Target, the ribosome silencing factor from Marasmitruncus massiliensis: MNALTAIEKVHAVASMLNNKKAKDITAIEIKDLTTLGDYFIIASGSSSTQVKALCDAVEDGMTSLGFEPLRVEGYQSGMWVVLDYTEIIVHLFYEQTREFYSLERLWADAPKVALKLED

Starting binder, a nanobody numbered sequentially along its chain: QVQLQESGGGLVQPGGSLRLSCAASGRISSSDYSSWFRQAPGKEREFVAVASFADGRIFYADSVQGRFTVSRDDAKNTVYLQMNSLKPEDTAVYYCAIERVIGGVPIKTYWGQGTQVTVSS

A model of the two together, with the target as the first chain:
Amino acid sequence: MNALTAIEKVHAVASMLNNKKAKDITAIEIKDLTTLGDYFIIASGSSSTQVKALCDAVEDGMTSLGFEPLRVEGYQSGMWVVLDYTEIIVHLFYEQTREFYSLERLWADAPKVALKLED
Amino acid sequence: QVQLQESGGGLVQPGGSLRLSCAASGRISSSDYSSWFRQAPGKEREFVAVASFADGRIFYADSVQGRFTVSRDDAKNTVYLQMNSLKPEDTAVYYCAIERVIGGVPIKTYWGQGTQVTVSS
């Protein structure tokens, strides 16, 4: 159960988000650019309520795989929620503020991870 | 590390104005964000506005766009919310917040204790 690699966790989280109809799911590799972690996974919800629901889904799915987050930040606001799983960091945005926060512009040089997501 | 105190709330008639203040003690970084939220009785805390300390960009919730204005006084370490054309639906406890961001990742949110705004005749 705890034998998953960081990239396998990225694909698992991306699938959990896709199953809950998250928008614009993107993963980027940051391990050569920072010490914060190895990957960001970034997605949007259409409302603060959906962002919280996406956070709950990731937490539940990761707990089922044997992983607990080091921390969860921003849940109460539902505007920018972060789940820190050490080597992977999940960013969940309310879609209307995603461009405002500009996270992806800050990390524009990071390689993207190819995701294969089912309808 | 950062303590926030809202003030300026009160009772006001529909169409009226109030200015809320959020006085911060402690260090605020240029990579941080300031924001305003509100919570009406029996409802979840609702986003009102967010501003970047780095470049001064501001984003408003649709429900307040054009009526509310965020500003700040860096010398006083204070953020303001000017509320105009107030409606009964704006009645809530208003909270200011500072999002501490390091390396493009929010690591902590500091919240004030809130100030009551009541809009009624």

The site includes a helical patch around the target's Phe100 and Tyr101, and strands carrying Phe40, Trp80 and Val82. The binder covers the patch with Tyr33 from CDR1 and Val50, Arg57 and Phe59 from CDR2, while CDR3 lies against the strands. Its framework reaches target Ser77 and Met79, and its Glu44 forms a salt bridge with target Lys52. All structures and binding outcomes here are computed, not measured.

If the binder takes Tyr33Leu, Arg57Leu and Gly103Val, the complex is predicted to form far less readily. Binder Tyr33 and Arg57 normally sit against target Phe100, with the arginine hydrogen bonding to its backbone. The variant has no reliably modelled pose, so neither its contacts nor the responsible swap can be identified.

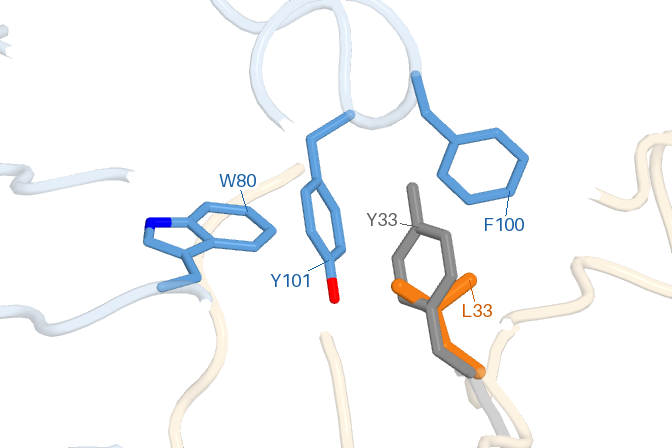
Tyr33Leu near target Trp80, Phe100 and Tyr101, with the old side chain gray, the new one orange and target residues blue. In every panel, a dashed line is a polar contact in that particular model; only those that persist from model to model count as bonds in the text.

Gly103Asp, placed in the starting design, seems inconsequential for predicted binding. This CDR3 glycine only grazes the target, and the aspartate rests against target Leu36. A carboxylate has little to offer a leucine, which may explain the lack of gain.

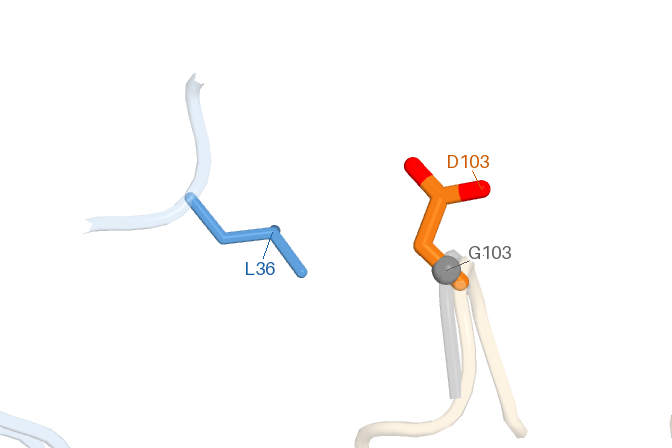
Gly103Asp beside target Leu36.

When you put Pro106Asn, Ile107Val and Lys108Arg into CDR3, predicted affinity rises, and this becomes the current lead. The swapped residues gain little themselves: Asn106 keeps target Trp80 but loses Val82, Val107 draws back from target Arg71, and Arg108 still only brushes target Glu73. However, binder Val101 now meets target Trp80, binder Val105 meets His91, and the backbone of binder Thr109 bonds to Glu73. The loop probably settles differently, though no single swap can take the credit.

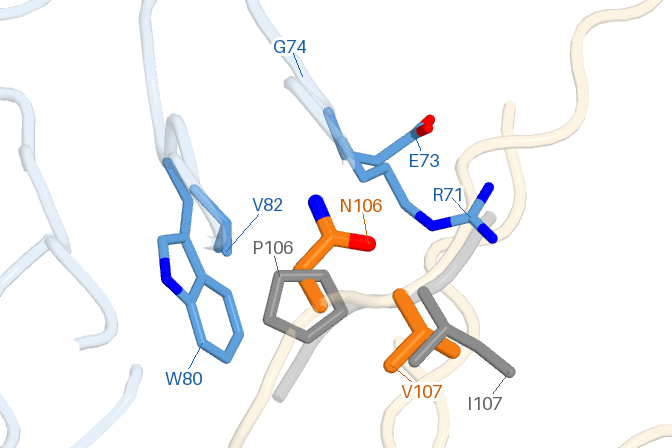
Pro106Asn and Ile107Val with target Arg71, Glu73, Trp80 and Val82.

There is reason to expect that Val101Ser, Gly104Tyr and Thr109Arg make binding much weaker. The serine largely gives up the valine's hydrophobic contact with target Trp80, and the arginine trades hydrogen bonds to target Glu73 for bonding to Trp80's backbone. The tyrosine reaches target Leu106, but binder Tyr33 and Val50 lose interactions with target Tyr101, suggesting that the disturbance spreads beyond CDR3.

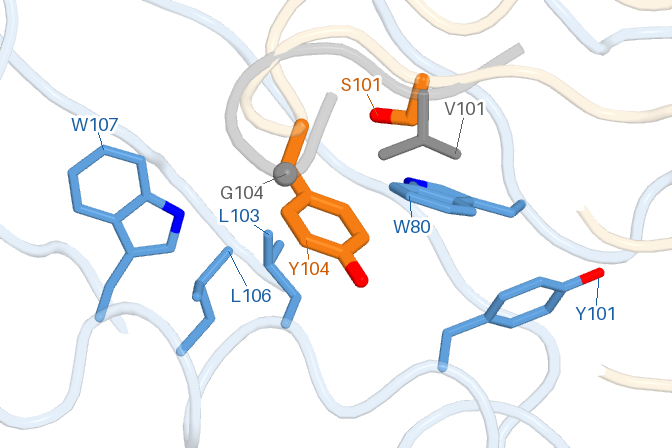
Gly104Tyr and Val101Ser with target Trp80, Tyr101, Leu106 and Trp107.

Introducing Ile58Gly, Phe59Leu and Gly103Asn decreases predicted affinity. Leu59 keeps target Thr97 and Phe100 but loses Gln96, while Asn103 picks up target Leu36 and a backbone hydrogen bond to Trp107. Binder position 58 hardly touches the target either way, although a glycine there might loosen CDR2.

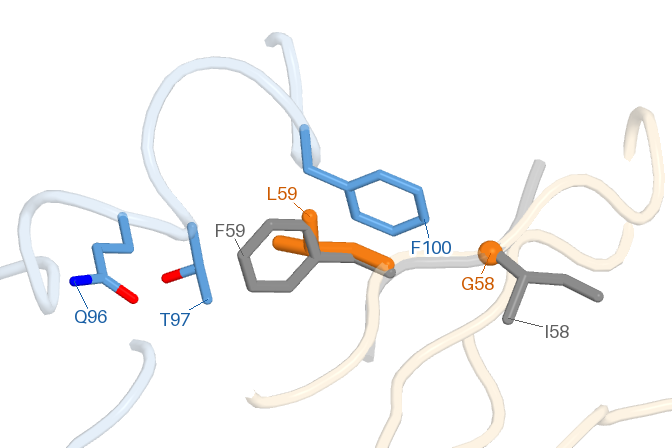
Phe59Leu and Ile58Gly near target Gln96, Thr97 and Phe100.

With Ile102Leu, Val105Phe and Arg108Pro, the complex is expected to form less readily. Binder Val105 nestles among target Phe40, Val82, Ile89 and His91. Phenylalanine keeps only Ile89 of these and adds Leu36, so it may be too large. Positions 102 and 108 make little contact before or after, but binder Thr109 loses its backbone bond to target Glu73, perhaps because the neighboring proline constrains the chain.

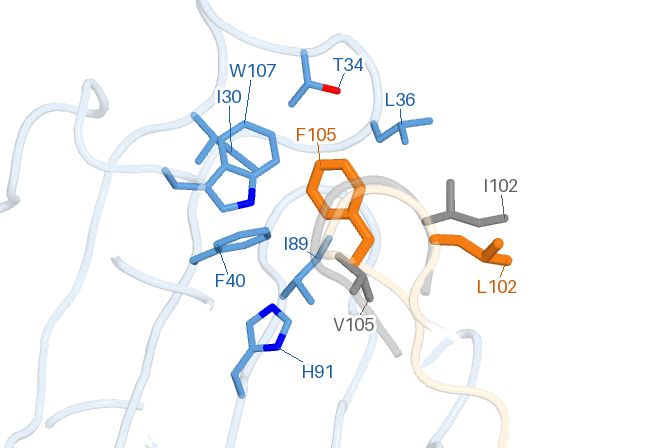
Val105Phe and Ile102Leu with target Leu36, Phe40, Ile89 and His91.

The combination of Arg57Leu, Glu99Asp and Gly103Ser looks unfavorable to modelled binding. Leucine cannot reproduce the arginine's hydrogen bond to the backbone of target Phe100, and it scarcely touches that residue. The shorter Asp99 loses the glutamate's bond to target Tyr101, while Ser103 stays marginal. Which loss matters is unclear from this round alone.

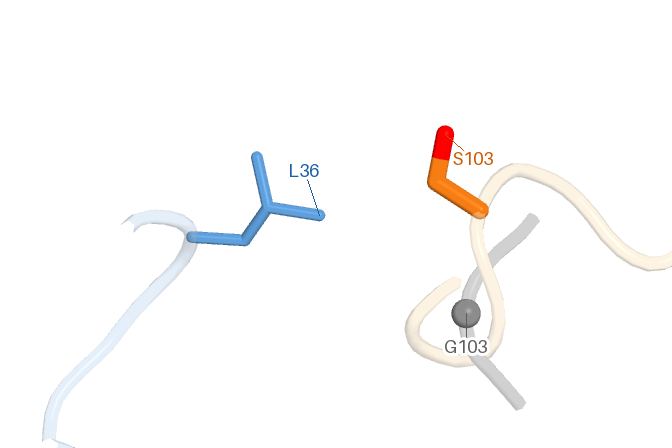
Gly103Ser beside target Leu36.

Put Thr109Tyr into the binder and predicted affinity rises, so the swap joins the current lead. This CDR3 position keeps its backbone bond to target Glu73 and gives up the threonine's side-chain bond. In return, the tyrosine lies against target Glu73, Gly74 and Ser77 and hydrogen bonds to Ser77 and the backbone of Trp80. A long ring with a polar tip appears to suit this surface. Binder Gly104 and Val105 also gain backbone bonds to target Trp107 and His91, respectively, though some nearby packing is lost.

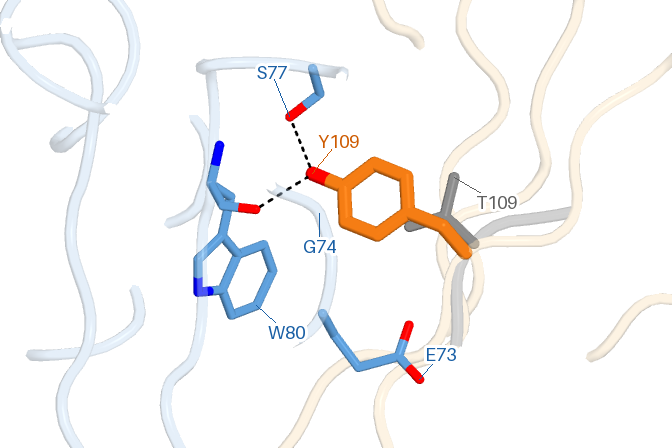
Thr109Tyr with target Glu73, Gly74, Ser77 and Trp80.

Val50Tyr, Arg108Ser and Tyr109Arg together are expected to make binding much weaker. They add bulk where binder Val50 meets target Phe100 and Tyr101, remove an arginine lying near the like-charged target Arg71, and discard the newly added tyrosine. No dependable pose emerges, so the contacts cannot tell us more.

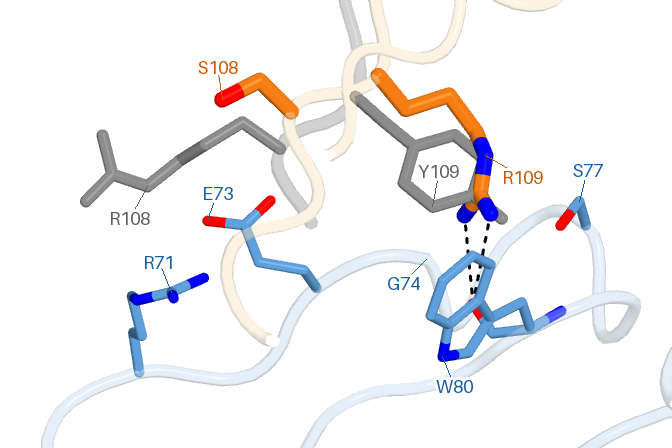
Tyr109Arg and Arg108Ser with target Arg71, Glu73, Ser77 and Trp80.

Introducing Val50Ile, Gly104Asn and Val107Leu lowers computed affinity. Ile50 and Leu107 keep their predecessors' partners, the latter target Trp80 and Val82. Asn104 leans on target Leu106 and Trp107 but loses the glycine's backbone bond, and binder Val105 and Asn106 lose their bonds to target His91 and Asp84. A side chain at 104 may push the loop out of place.

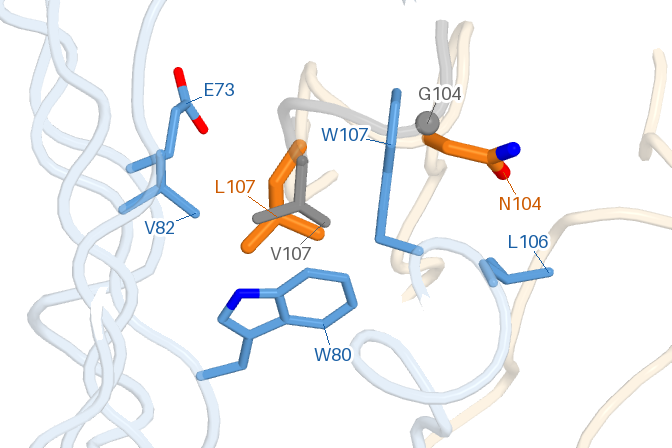
Gly104Asn and Val107Leu with target Trp80, Val82, Leu106 and Trp107.

If the binder takes Glu99Val, the complex is predicted to form more readily, and the swap is carried into the current lead. The glutamate, at the base of CDR3, hydrogen bonds to target Tyr101, whereas valine only skims Tyr101 and Trp80. Binder Tyr33 also loses its bond to that tyrosine's backbone. The contacts don't explain the gain. Possibly it helps to remove a partly buried charge, which the earlier aspartate retained.

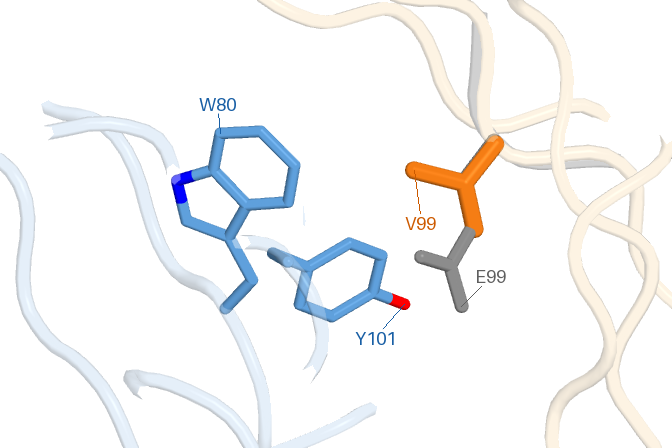
Glu99Val near target Trp80 and Tyr101.

It seems that Ala51Thr, Gly104Arg and Tyr109His are very unfavorable to predicted binding. Position 51 stays peripheral, and Arg104 keeps the backbone bond to target Trp107 while adding packing there. His109 retains target Gly74 and the backbone bond to Glu73, but no longer bonds to Ser77 or Trp80. Its shorter reach is a plausible cause, though not an isolated one.

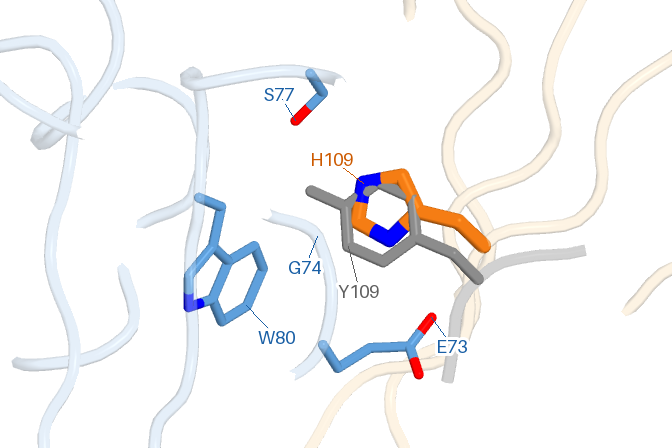
Tyr109His with target Glu73, Gly74, Ser77 and Trp80.

When you put in Val105Ile, predicted affinity holds, and the current lead keeps valine. Both residues sit against target Leu36, Phe40 and Trp107, with a backbone bond to His91. This hydrophobic spot apparently accepts an extra carbon without rewarding it.

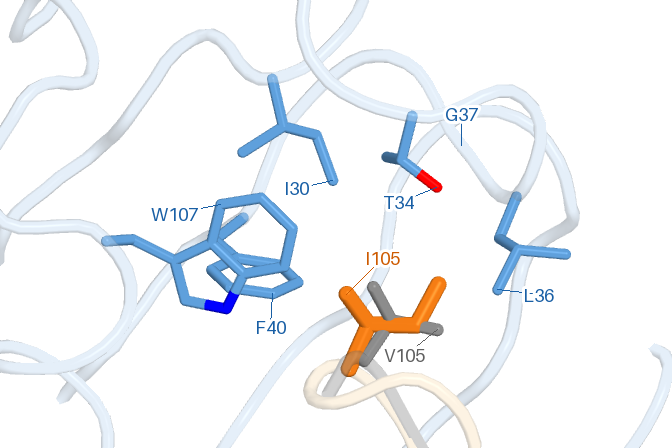
Val105Ile among target Leu36, Phe40 and Trp107.

There is reason to expect that Arg57Tyr makes binding much weaker. The tyrosine still lies against target Phe100, and binder Ser52 joins it, but the hydrogen bond to Phe100's backbone is gone. As this swap comes alone, it suggests that packing cannot replace that bond, which also fits both rounds containing Arg57Leu.

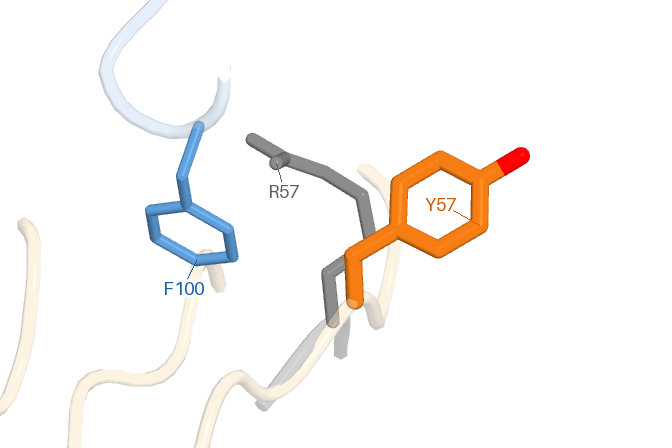
Arg57Tyr beside target Phe100.

Introducing Phe59Leu by itself leaves predicted affinity about the same, and it is not kept. Here leucine covers target Gln96, Thr97 and Phe100 just as phenylalanine does. That points toward Ile58Gly or Gly103Asn for the earlier setback, although the current lead has changed since then.

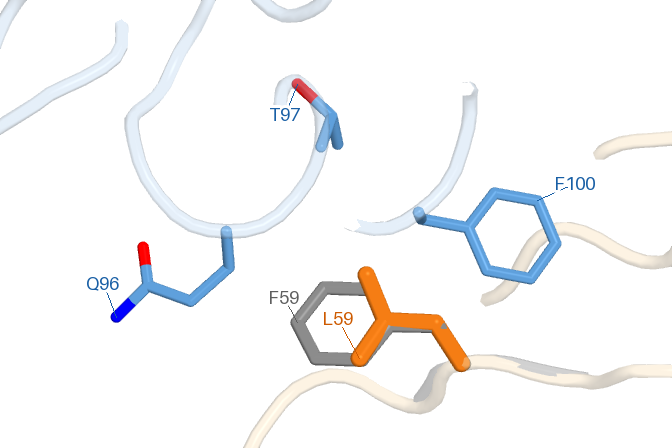
Phe59Leu with target Gln96, Thr97 and Phe100.

With Val50Phe, the complex is expected to form less readily. The ring keeps target Phe100 and Tyr101 and adds Met79, while binder Phe59 and Val99 gain target Tyr94 and Trp80, respectively. The extra contacts don't account for a drop. Crowding might, consistent with the rounds containing tyrosine or isoleucine here.

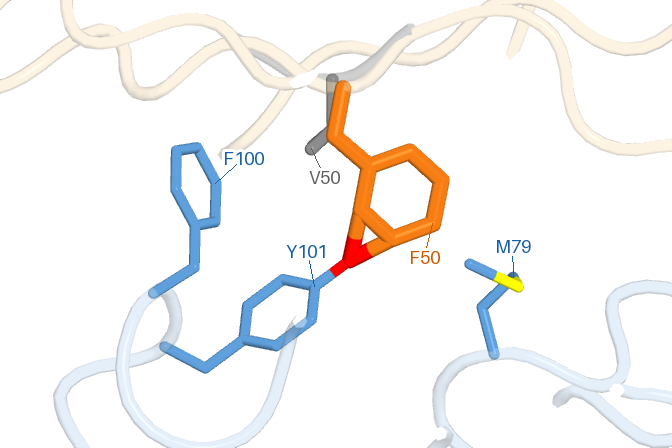
Val50Phe with target Met79, Phe100 and Tyr101.

Arg108Lys appears inconsequential for modelled binding, so arginine stays. In the current lead it now forms a salt bridge with target Glu73, and lysine does the same. Either positive side chain seems to serve.

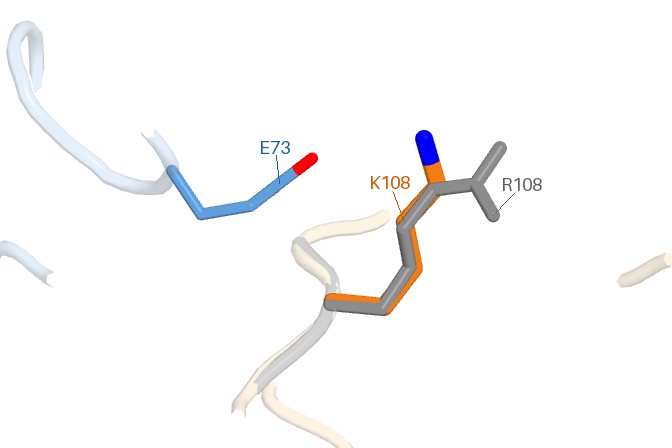
Arg108Lys beside target Glu73.

When you put in Tyr33Asn, Phe59Ser and Asn106His, predicted affinity falls sharply. Asn33 and Ser59 gain hydrogen bonds to target Tyr101 and the Gln96 backbone, but offer much less hydrophobic surface than the rings they replace. His106 moves its hydrogen bond from target Asp84 to Glu73. Binder Gly104 and Val105 lose their backbone bonds while the framework gains contacts, hinting that the whole nanobody shifts.

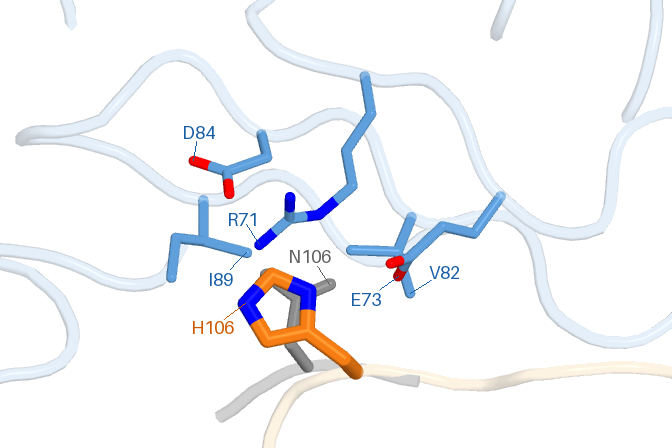
Asn106His with target Glu73, Val82 and Asp84.

Phe59Met is expected to make binding neither stronger nor weaker, and phenylalanine stays. Methionine covers the same target Gln96, Thr97 and Phe100. As with leucine, a sizeable nonpolar side chain seems sufficient.

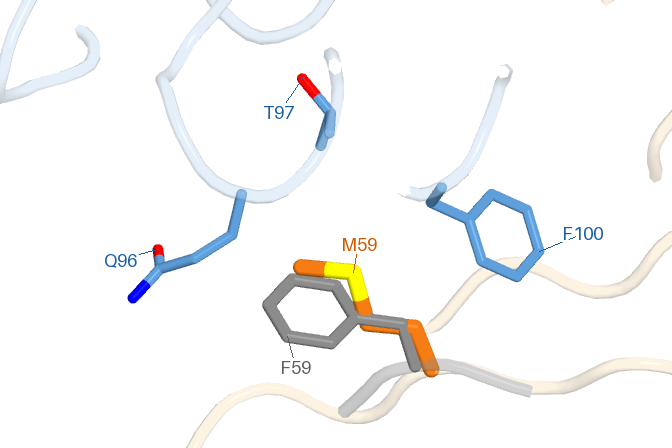
Phe59Met with target Gln96, Thr97 and Phe100.

The best design overall carries Glu99Val, Pro106Asn, Ile107Val, Lys108Arg and Thr109Tyr. It has a confidently modelled interface and is predicted to bind far better than the start.

Its sequence: QVQLQESGGGLVQPGGSLRLSCAASGRISSSDYSSWFRQAPGKEREFVAVASFADGRIFYADSVQGRFTVSRDDAKNTVYLQMNSLKPEDTAVYYCAIVRVIGGVNVRYYWGQGTQVTVSS

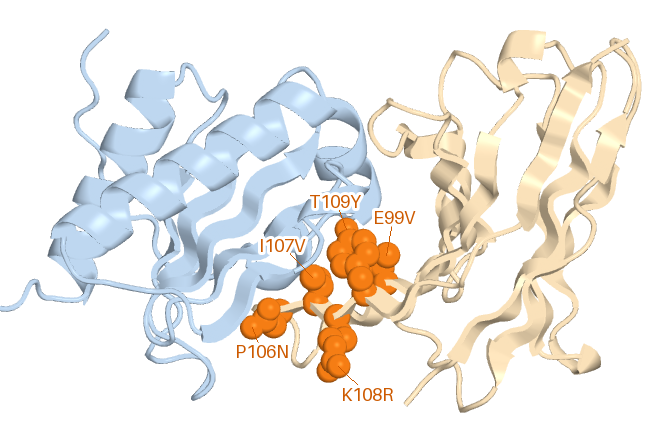
The whole final complex, with the target pale blue, the binder pale orange and side chains that differ from the start as orange spheres.

Around target Phe100 and Tyr101, the predictions favor a binder with Tyr33, a compact Val50, a sizeable hydrophobe at 59 (Phe, Leu or Met) and, above all, Arg57 bonding to the target backbone. Nearby, valine is preferred to glutamate at binder position 99.

Along the strands, they favor Val or Ile at binder 105 against target Leu36, Phe40 and Trp107, with backbone bonds from binder 104 and 105. Binder Val101 and Val107 cover target Trp80, and binder Asn106 bonds to Asp84, though these were never varied alone. Binder 108 can be Arg or Lys opposite target Glu73, and 109 does best as a tyrosine reaching target Ser77 and the Trp80 backbone. The unvaried framework residues Phe37, Glu44 and Phe47 support the interface at target Ser77, Lys52 and Met79.

The clearest things to avoid in the binder are replacing Arg57 and putting a ring at 50. The predictions also lean against replacing Gly104, Tyr33 or Tyr109 and against phenylalanine at 105, but that evidence comes only from combined swaps.